Engineer: The target is a putative bacterial gamma-glutamylcyclotransferase: MERLFVYGTLAPGRSNHYVLEDISGNWEAATLTAYMLDEGWGLEQGFPGIVPSDEGKEVRGSVFSSDHLSEYWSMIDEFEGSDYQRVLVQVRIESDEVIEAYVYALAT

The starting binder is a nanobody, numbered sequentially along its chain: QLQLVESGGGLVQAGGSLRLSCTASGSADIMGWFRQGPGKEREFVAVILVKTGKIYYVDSVKGRFTISRDNAKNTLYLQMNSLKSEDTAVYYCAAIQLIDLRYKFYWGKGTRVTVSS

Here is the predicted structure of the unmutated complex.
Amino acid sequence: MERLFVYGTLAPGRSNHYVLEDISGNWEAATLTAYMLDEGWGLEQGFPGIVPSDEGKEVRGSVFSSDHLSEYWSMIDEFEGSDYQRVLVQVRIESDEVIEAYVYALAT
Amino acid sequence: QLQLVESGGGLVQAGGSLRLSCTASGSADIMGWFRQGPGKEREFVAVILVKTGKIYYVDSVKGRFTISRDNAKNTLYLQMNSLKSEDTAVYYCAAIQLIDLRYKFYWGKGTRVTVSS
């Protein structure tokens, strides 16, 4: 079971969700904390770069949980491009449980 | 144990300028300045990606603040021009390393900037 936190256009009902549609799994609302490097987030055509941190601002999004994500990471990495890098973060789901997920954060 | 030492804070009148410095004991992937104003949480001000030189600013400081780095001295600078009372805060130097797929933050002790009208 691997998890991907999304806060931009990959989320259900958003413009780039088709990237994940063929992957069997479950969606649920979640939050993480991060510093946001662009103030224009929530835009349909892009999302800001983030740097995850326990001291950052709350970022609302969704967690996708799947046993099949390992088969698709290369495709998703290519879609996100070289400006972003997969990193591990703790996210809080609706049950108030804290779980580990990947997020695409500002690449170094 | 990356150590960061800030300097250059002080009292300055609105419209004035101040230059902050931060010396790091080692390397990092991202370096930057954050600030905490009275009654506020610490917030992003400016960062530089060490490998690429790409720079990000919070909107409220764009055009007034300039981040720069001297690689030979391993020193980070923040030039603050056209200072406003809203810029009053403790300014923290930060270094961020990507370790085991996680970002780890290191903080300086902070340097106080007070902008009077």

Analyst: The structures and the effect of each change come from computer prediction, with nothing measured in a lab.

Engineer: Would Lys54→Tyr with Ile96→Val hurt how this binder sticks to the target?

Analyst: Yes, it's predicted to hurt badly. In the starting binder, Ile96 rests against target Val51 and Lys54 only grazes target Asp83. The mutant has no reliable placement on the target, so its contacts can't show which substitution is responsible.

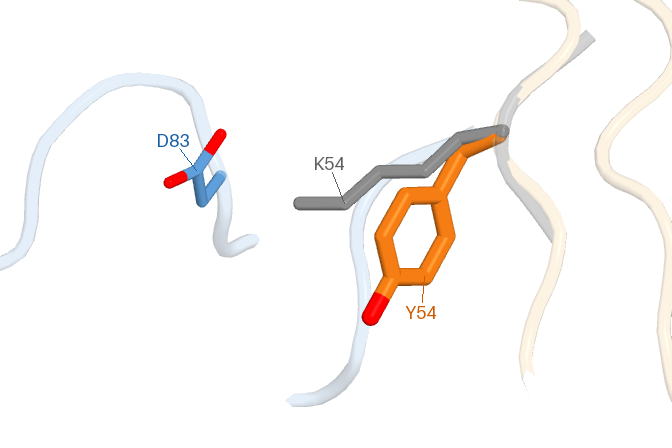
Lys54→Tyr near target Asp83, overlaid on the earlier pose, with the old side chain gray, the new one orange and the target blue. These views use one predicted model apiece and draw its polar contacts as dashes; some don't hold up in repeat predictions, and the text doesn't count them.

Engineer: Weaker or stronger: the binder with Phe105→Trp?

Analyst: Stronger, by prediction, and it becomes the running best. Like phenylalanine, tryptophan lies against target Tyr35, Val51 and Ser53, but its ring NH adds a hydrogen bond to the backbone of target Pro52. That bond plausibly explains the gain, though neighbouring contacts also shift.

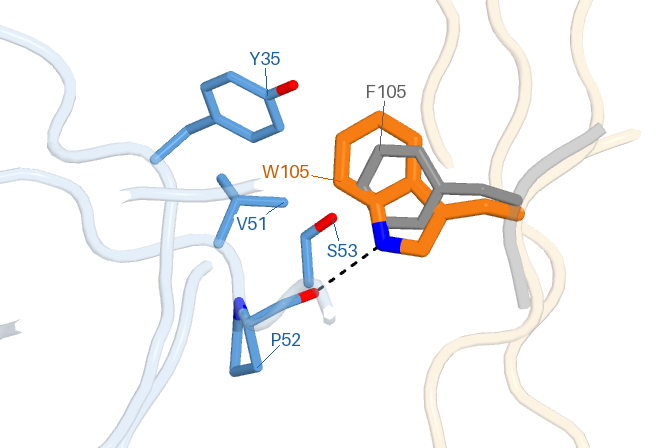
Phe105→Trp among target Tyr35, Val51, Pro52 and Ser53.

Engineer: Does adding Leu101→Arg and Tyr103→Phe weaken the interaction?

Analyst: No, the modelled interaction tightens, and both carry forward. Arg101 keeps leucine's packing and backbone hydrogen bond with target Leu88, and also touches and hydrogen-bonds to target Tyr102. Phe103 gives up the hydroxyl's bond to the backbone of target Leu106 but stays on the hydrophobic patch of target Val51, Pro52, Val87 and Ala105. Either substitution could supply the benefit.

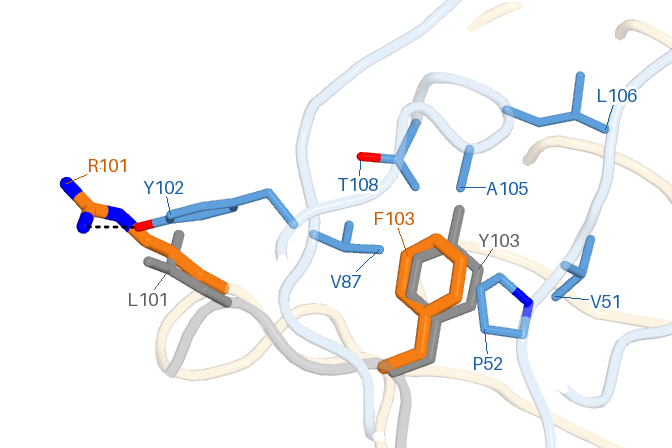
Tyr103→Phe and Leu101→Arg with target Val51, Pro52, Val87, Tyr102 and Leu106.

Engineer: Would Ile55→Ser, Arg101→Leu and Arg102→His hurt binding?

Analyst: Yes, they're predicted to hurt. Leu101 loses arginine's contacts with target Tyr102, and His102 replaces a salt bridge to target Glu100 with a hydrogen bond. Binder position 55 hardly meets the target before or after, so the two arginines are the likelier losses.

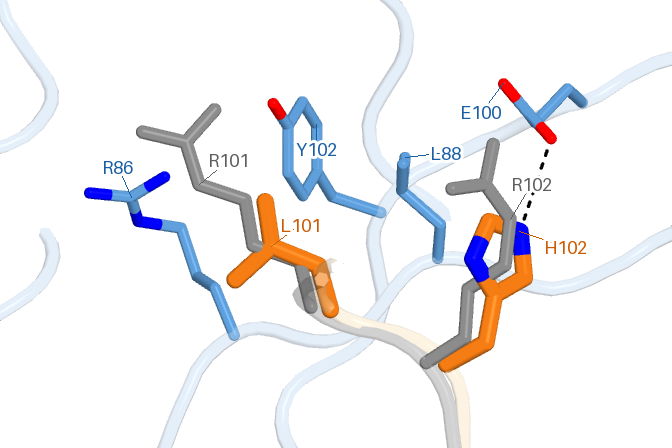
Arg101→Leu and Arg102→His beside target Arg86, Leu88, Glu100 and Tyr102.

Engineer: Weaker or stronger with Val47→Arg and Tyr56→Asn?

Analyst: Much weaker, in the prediction. In the running best, Val47 and Tyr56 both cover target Leu37, and the tyrosine also reaches target Asp38 and Leu106. Losing that nonpolar cover may be costly, but the mutant's placement is too uncertain to tell.

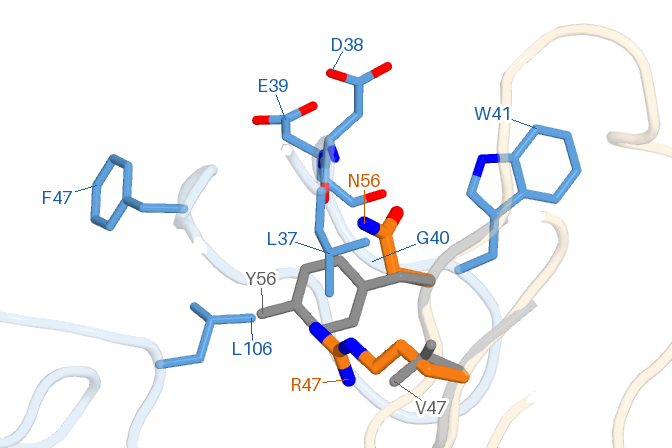
Tyr56→Asn and Val47→Arg overlaid on the earlier pose, near target Leu37, Asp38 and Leu106.

Engineer: Do Tyr56→Thr and Phe103→Met weaken the interaction?

Analyst: Yes, they're expected to weaken it greatly. The short Thr56 only brushes the target loop around Leu37, where tyrosine sits snugly. Met103 keeps target Val87 and Ala105 but loses Val51, Pro52 and Thr108. Both sites lose an aromatic ring and some packing, so both may contribute.

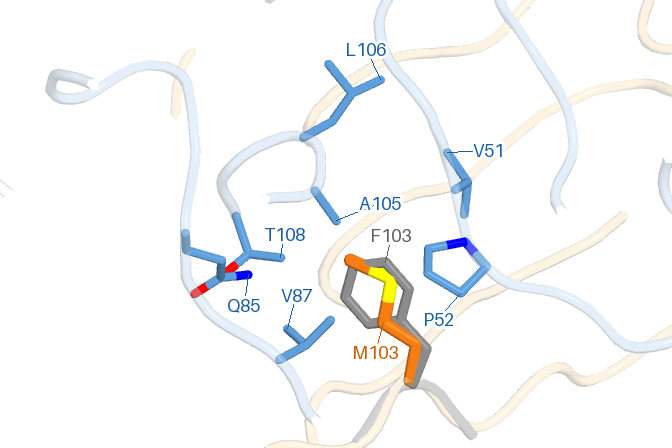
Phe103→Met with target Val51, Pro52, Val87, Ala105 and Thr108.

Engineer: Would Leu98→Tyr with Trp105→Leu hurt the binder's hold?

Analyst: Yes, the predicted loss is large, and the binder sits differently. Tyr98 leans on target Thr108, which leucine only skims. Leu105 keeps just target Tyr35, losing the packing on target Val51, Pro52 and Ser53 and the hydrogen bond. Leucine may be too small here, though the changed pose complicates that reading.

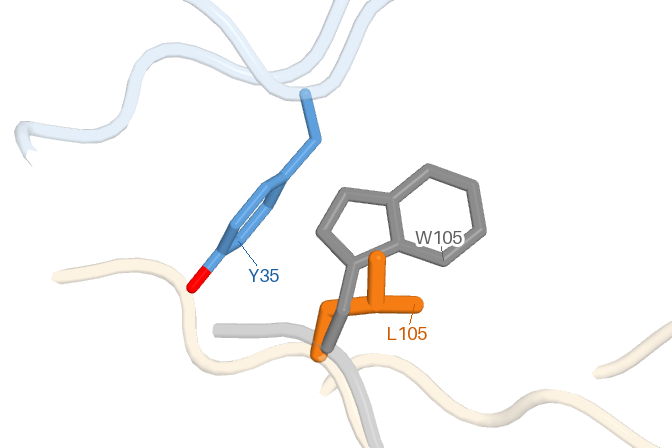
Trp105→Leu beside target Tyr35, with the old binder laid onto the new pose.

Engineer: Weaker or stronger: the mutant with Lys54→Val and Arg102→Lys?

Analyst: Weaker, as modelled. In the running best, Lys54 forms a salt bridge with target Asp83, while valine makes no lasting contact. Lys102 preserves both the packing on target Leu88 and the bridge to target Glu100. Binder Asp59 also comes near the like-charged target Glu39, so poorer charge pairing is a possible cause.

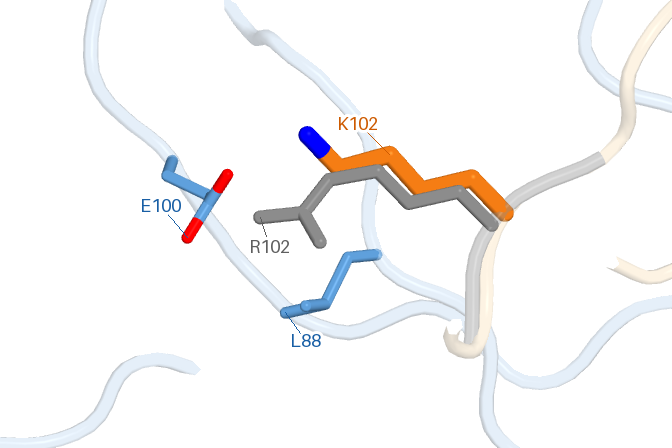
Arg102→Lys with target Leu88 and Glu100.

Engineer: Does Phe103→His alone weaken the interaction?

Analyst: Yes, the computed interaction is far weaker, with no dependable bound arrangement. Phe103 occupies the patch formed by target Val51, Pro52, Val87 and Ala105. Histidine is also a flat ring, but smaller and more polar, which suggests that this site needs hydrophobic bulk.

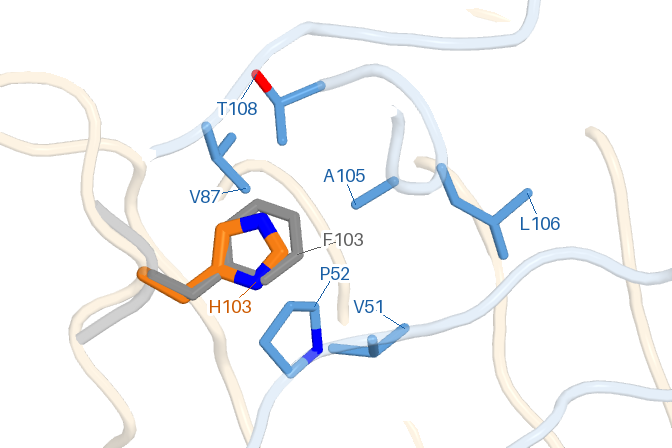
Phe103→His among target Val51, Pro52, Val87 and Ala105.

Engineer: Would Ile30→Tyr and Arg102→Leu hurt how it sticks?

Analyst: Yes, they're predicted to hurt severely. Ile30 touches target Thr108, while Arg102 lies on target Leu88 and pairs with target Glu100. Leucine can't form that salt bridge and tyrosine might crowd its site, but there is no trustworthy pose to check either idea against.

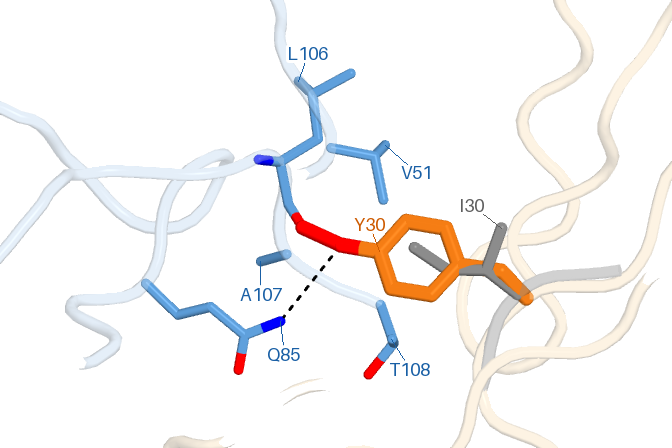
Ile30→Tyr near target Leu106, Ala107 and Thr108.

Engineer: Weaker or stronger with Val47→Arg, Tyr56→Asn and Lys104→Tyr together?

Analyst: Stronger, by prediction, and all three join the running best. Where valine and tyrosine offer packing, Arg47 and Asn56 both hydrogen-bond to the backbone of target Leu37. Arg47 still lies against that leucine and adds a salt bridge to target Asp38, which suits this acidic loop.

Only Lys104→Tyr separates this mutant from the earlier pair that fares so poorly, so it matters in this combination. Yet neither Lys104 nor Tyr104 makes steady contact with the target, and the contacts don't explain the reversal.

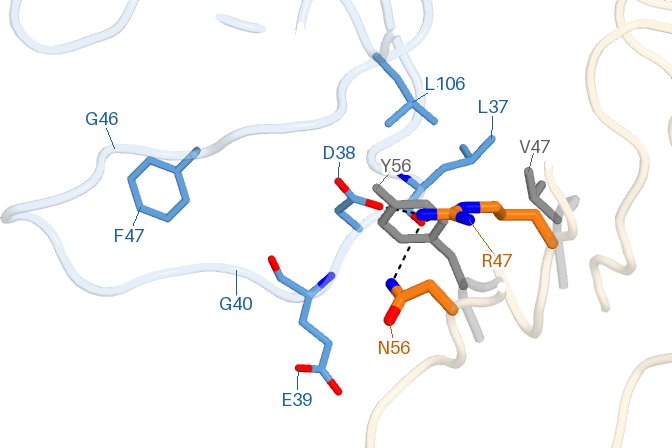
Tyr56→Asn and Val47→Arg with target Leu37, Asp38, Glu39 and Leu106.

Engineer: Do Arg47→Gly, Leu49→Tyr and Ile96→Arg weaken the interaction?

Analyst: Yes, drastically in the prediction, which finds no convincing placement. Glycine removes the side chain that holds target Leu37 and Asp38. Tyrosine adds bulk where Leu49 meets target Leu106, and arginine brings charge where Ile96 meets the nonpolar target Val51. Any of these could do the damage.

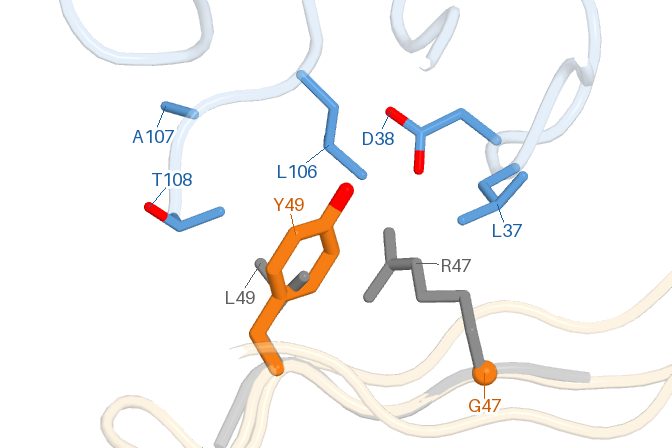
Leu49→Tyr and Arg47→Gly overlaid on the earlier pose, near target Leu37, Asp38 and Leu106.

Engineer: Would Asp29→His with Arg101→Leu hurt binding?

Analyst: Yes, it's expected to hurt a great deal, and the pose becomes uncertain. Asp29 rests on target Thr108. In the running best, Arg101 holds target Leu88 and hydrogen-bonds to the backbone of target Arg86, despite their like charges. Leucine's side chain can't donate such a bond, though its effect can't be separated from that of His29.

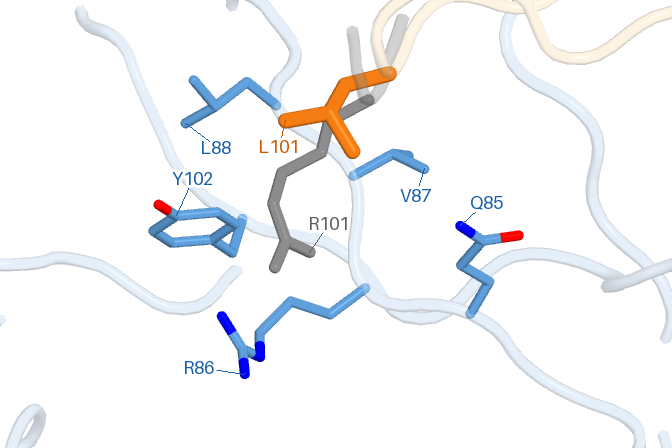
Arg101→Leu beside target Arg86, Val87, Leu88 and Tyr102.

Engineer: Weaker or stronger: the binder with only Arg101→Gly?

Analyst: Far weaker, as computed. The backbone hydrogen bond with target Leu88 survives, but the packing on it and the bond to target Arg86 disappear, and binder Phe103 loses target Thr108. Backbone pairing alone seems insufficient, and glycine may also make the binder's loop too flexible.

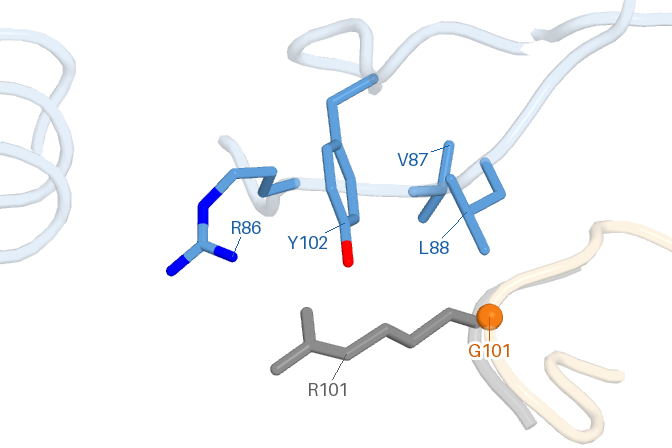
Arg101→Gly with target Arg86, Val87, Leu88 and Tyr102.

Engineer: Do Asn56→Arg and Arg102→Phe weaken the interaction?

Analyst: Yes, the modelled interaction weakens sharply. Arg56 touches target Asp38 without forming a salt bridge, and loses asparagine's bond to the backbone of target Leu37. Phe102 stays on target Leu88 but can't pair with target Glu100. With packing retained at both sites, the missing polar bonds are the likely cost.

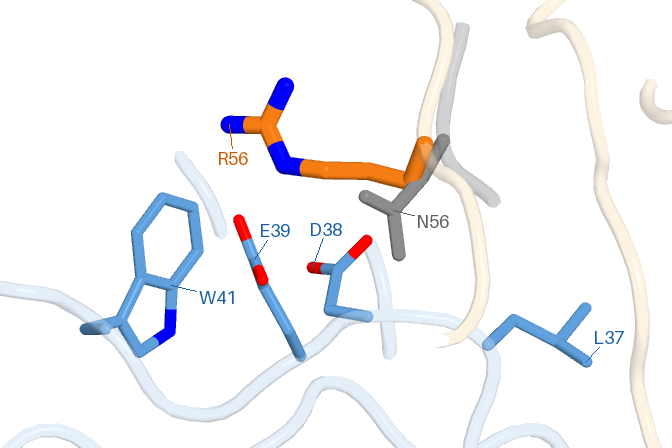
Asn56→Arg near target Leu37, Asp38, Glu39 and Trp41.

Engineer: Would Arg101→Ser and Trp105→Leu hurt the binder's grip?

Analyst: Yes, they're predicted to hurt heavily, leaving no credible pose. Serine lacks arginine's reach across target Arg86 and Leu88. Leucine lacks both tryptophan's broad face for target Tyr35, Val51 and Ser53 and its donor for target Pro52. Two anchors probably suffer at once.

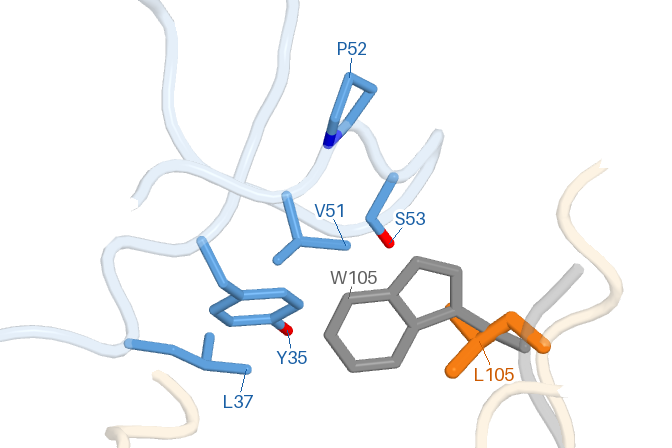
Trp105→Leu overlaid on the earlier pose, with target Tyr35, Val51, Pro52 and Ser53.

Engineer: Weaker or stronger with Arg47→Tyr and Arg101→Trp?

Analyst: Much weaker, by prediction. Both rings find packing: Tyr47 on target Leu37 and Leu106, and Trp101 on target Arg86, Leu88 and Tyr102. But the salt bridge to target Asp38 goes, as do the hydrogen bonds to the target backbone at Leu37 and Arg86. Aromatic surface apparently doesn't make up for them.

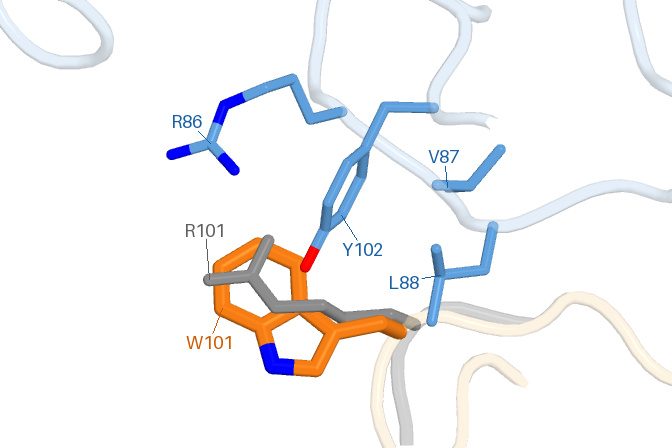
Arg101→Trp against target Arg86, Val87, Leu88 and Tyr102.

Engineer: Which design comes out best overall?

Analyst: The one carrying Val47→Arg, Tyr56→Asn, Leu101→Arg, Tyr103→Phe, Lys104→Tyr and Phe105→Trp. It is predicted to bind far better than the start, with a confidently modelled interface: QLQLVESGGGLVQAGGSLRLSCTASGSADIMGWFRQGPGKEREFVARILVKTGKINYVDSVKGRFTISRDNAKNTLYLQMNSLKSEDTAVYYCAAIQLIDRRFYWYWGKGTRVTVSS

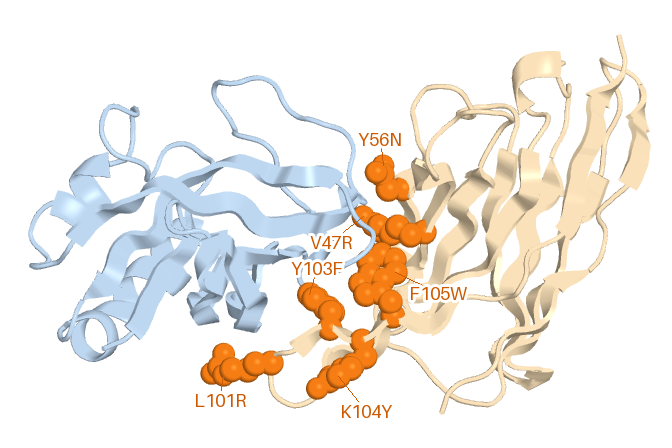
The whole final complex, with the target pale blue, the binder pale orange and the side chains that differ from the start as orange spheres.

Engineer: What does this target want from a binder?

Analyst: The predictions favor an aromatic centre. Binder Phe103 covers target Val51, Pro52 and Val87, while Trp105 spans target Tyr35, Val51 and Ser53 and bonds to the backbone of target Pro52.

Around that centre, they favor side chains that both pack and make polar bonds: Arg101 along target Arg86 and Leu88, Arg102 paired with target Glu100, and Arg47 and Asn56 on target Leu37 and Asp38. That last binder pair is favored only alongside Tyr104, whose role is unexplained.

They argue against histidine at binder position 103 and glycine at 101, each shown by a single substitution. Less certainly, because the substitutions come in groups, they also disfavor shrinking Trp105, removing Lys54, or trading the arginines at 47, 101 and 102 for hydrophobic bulk.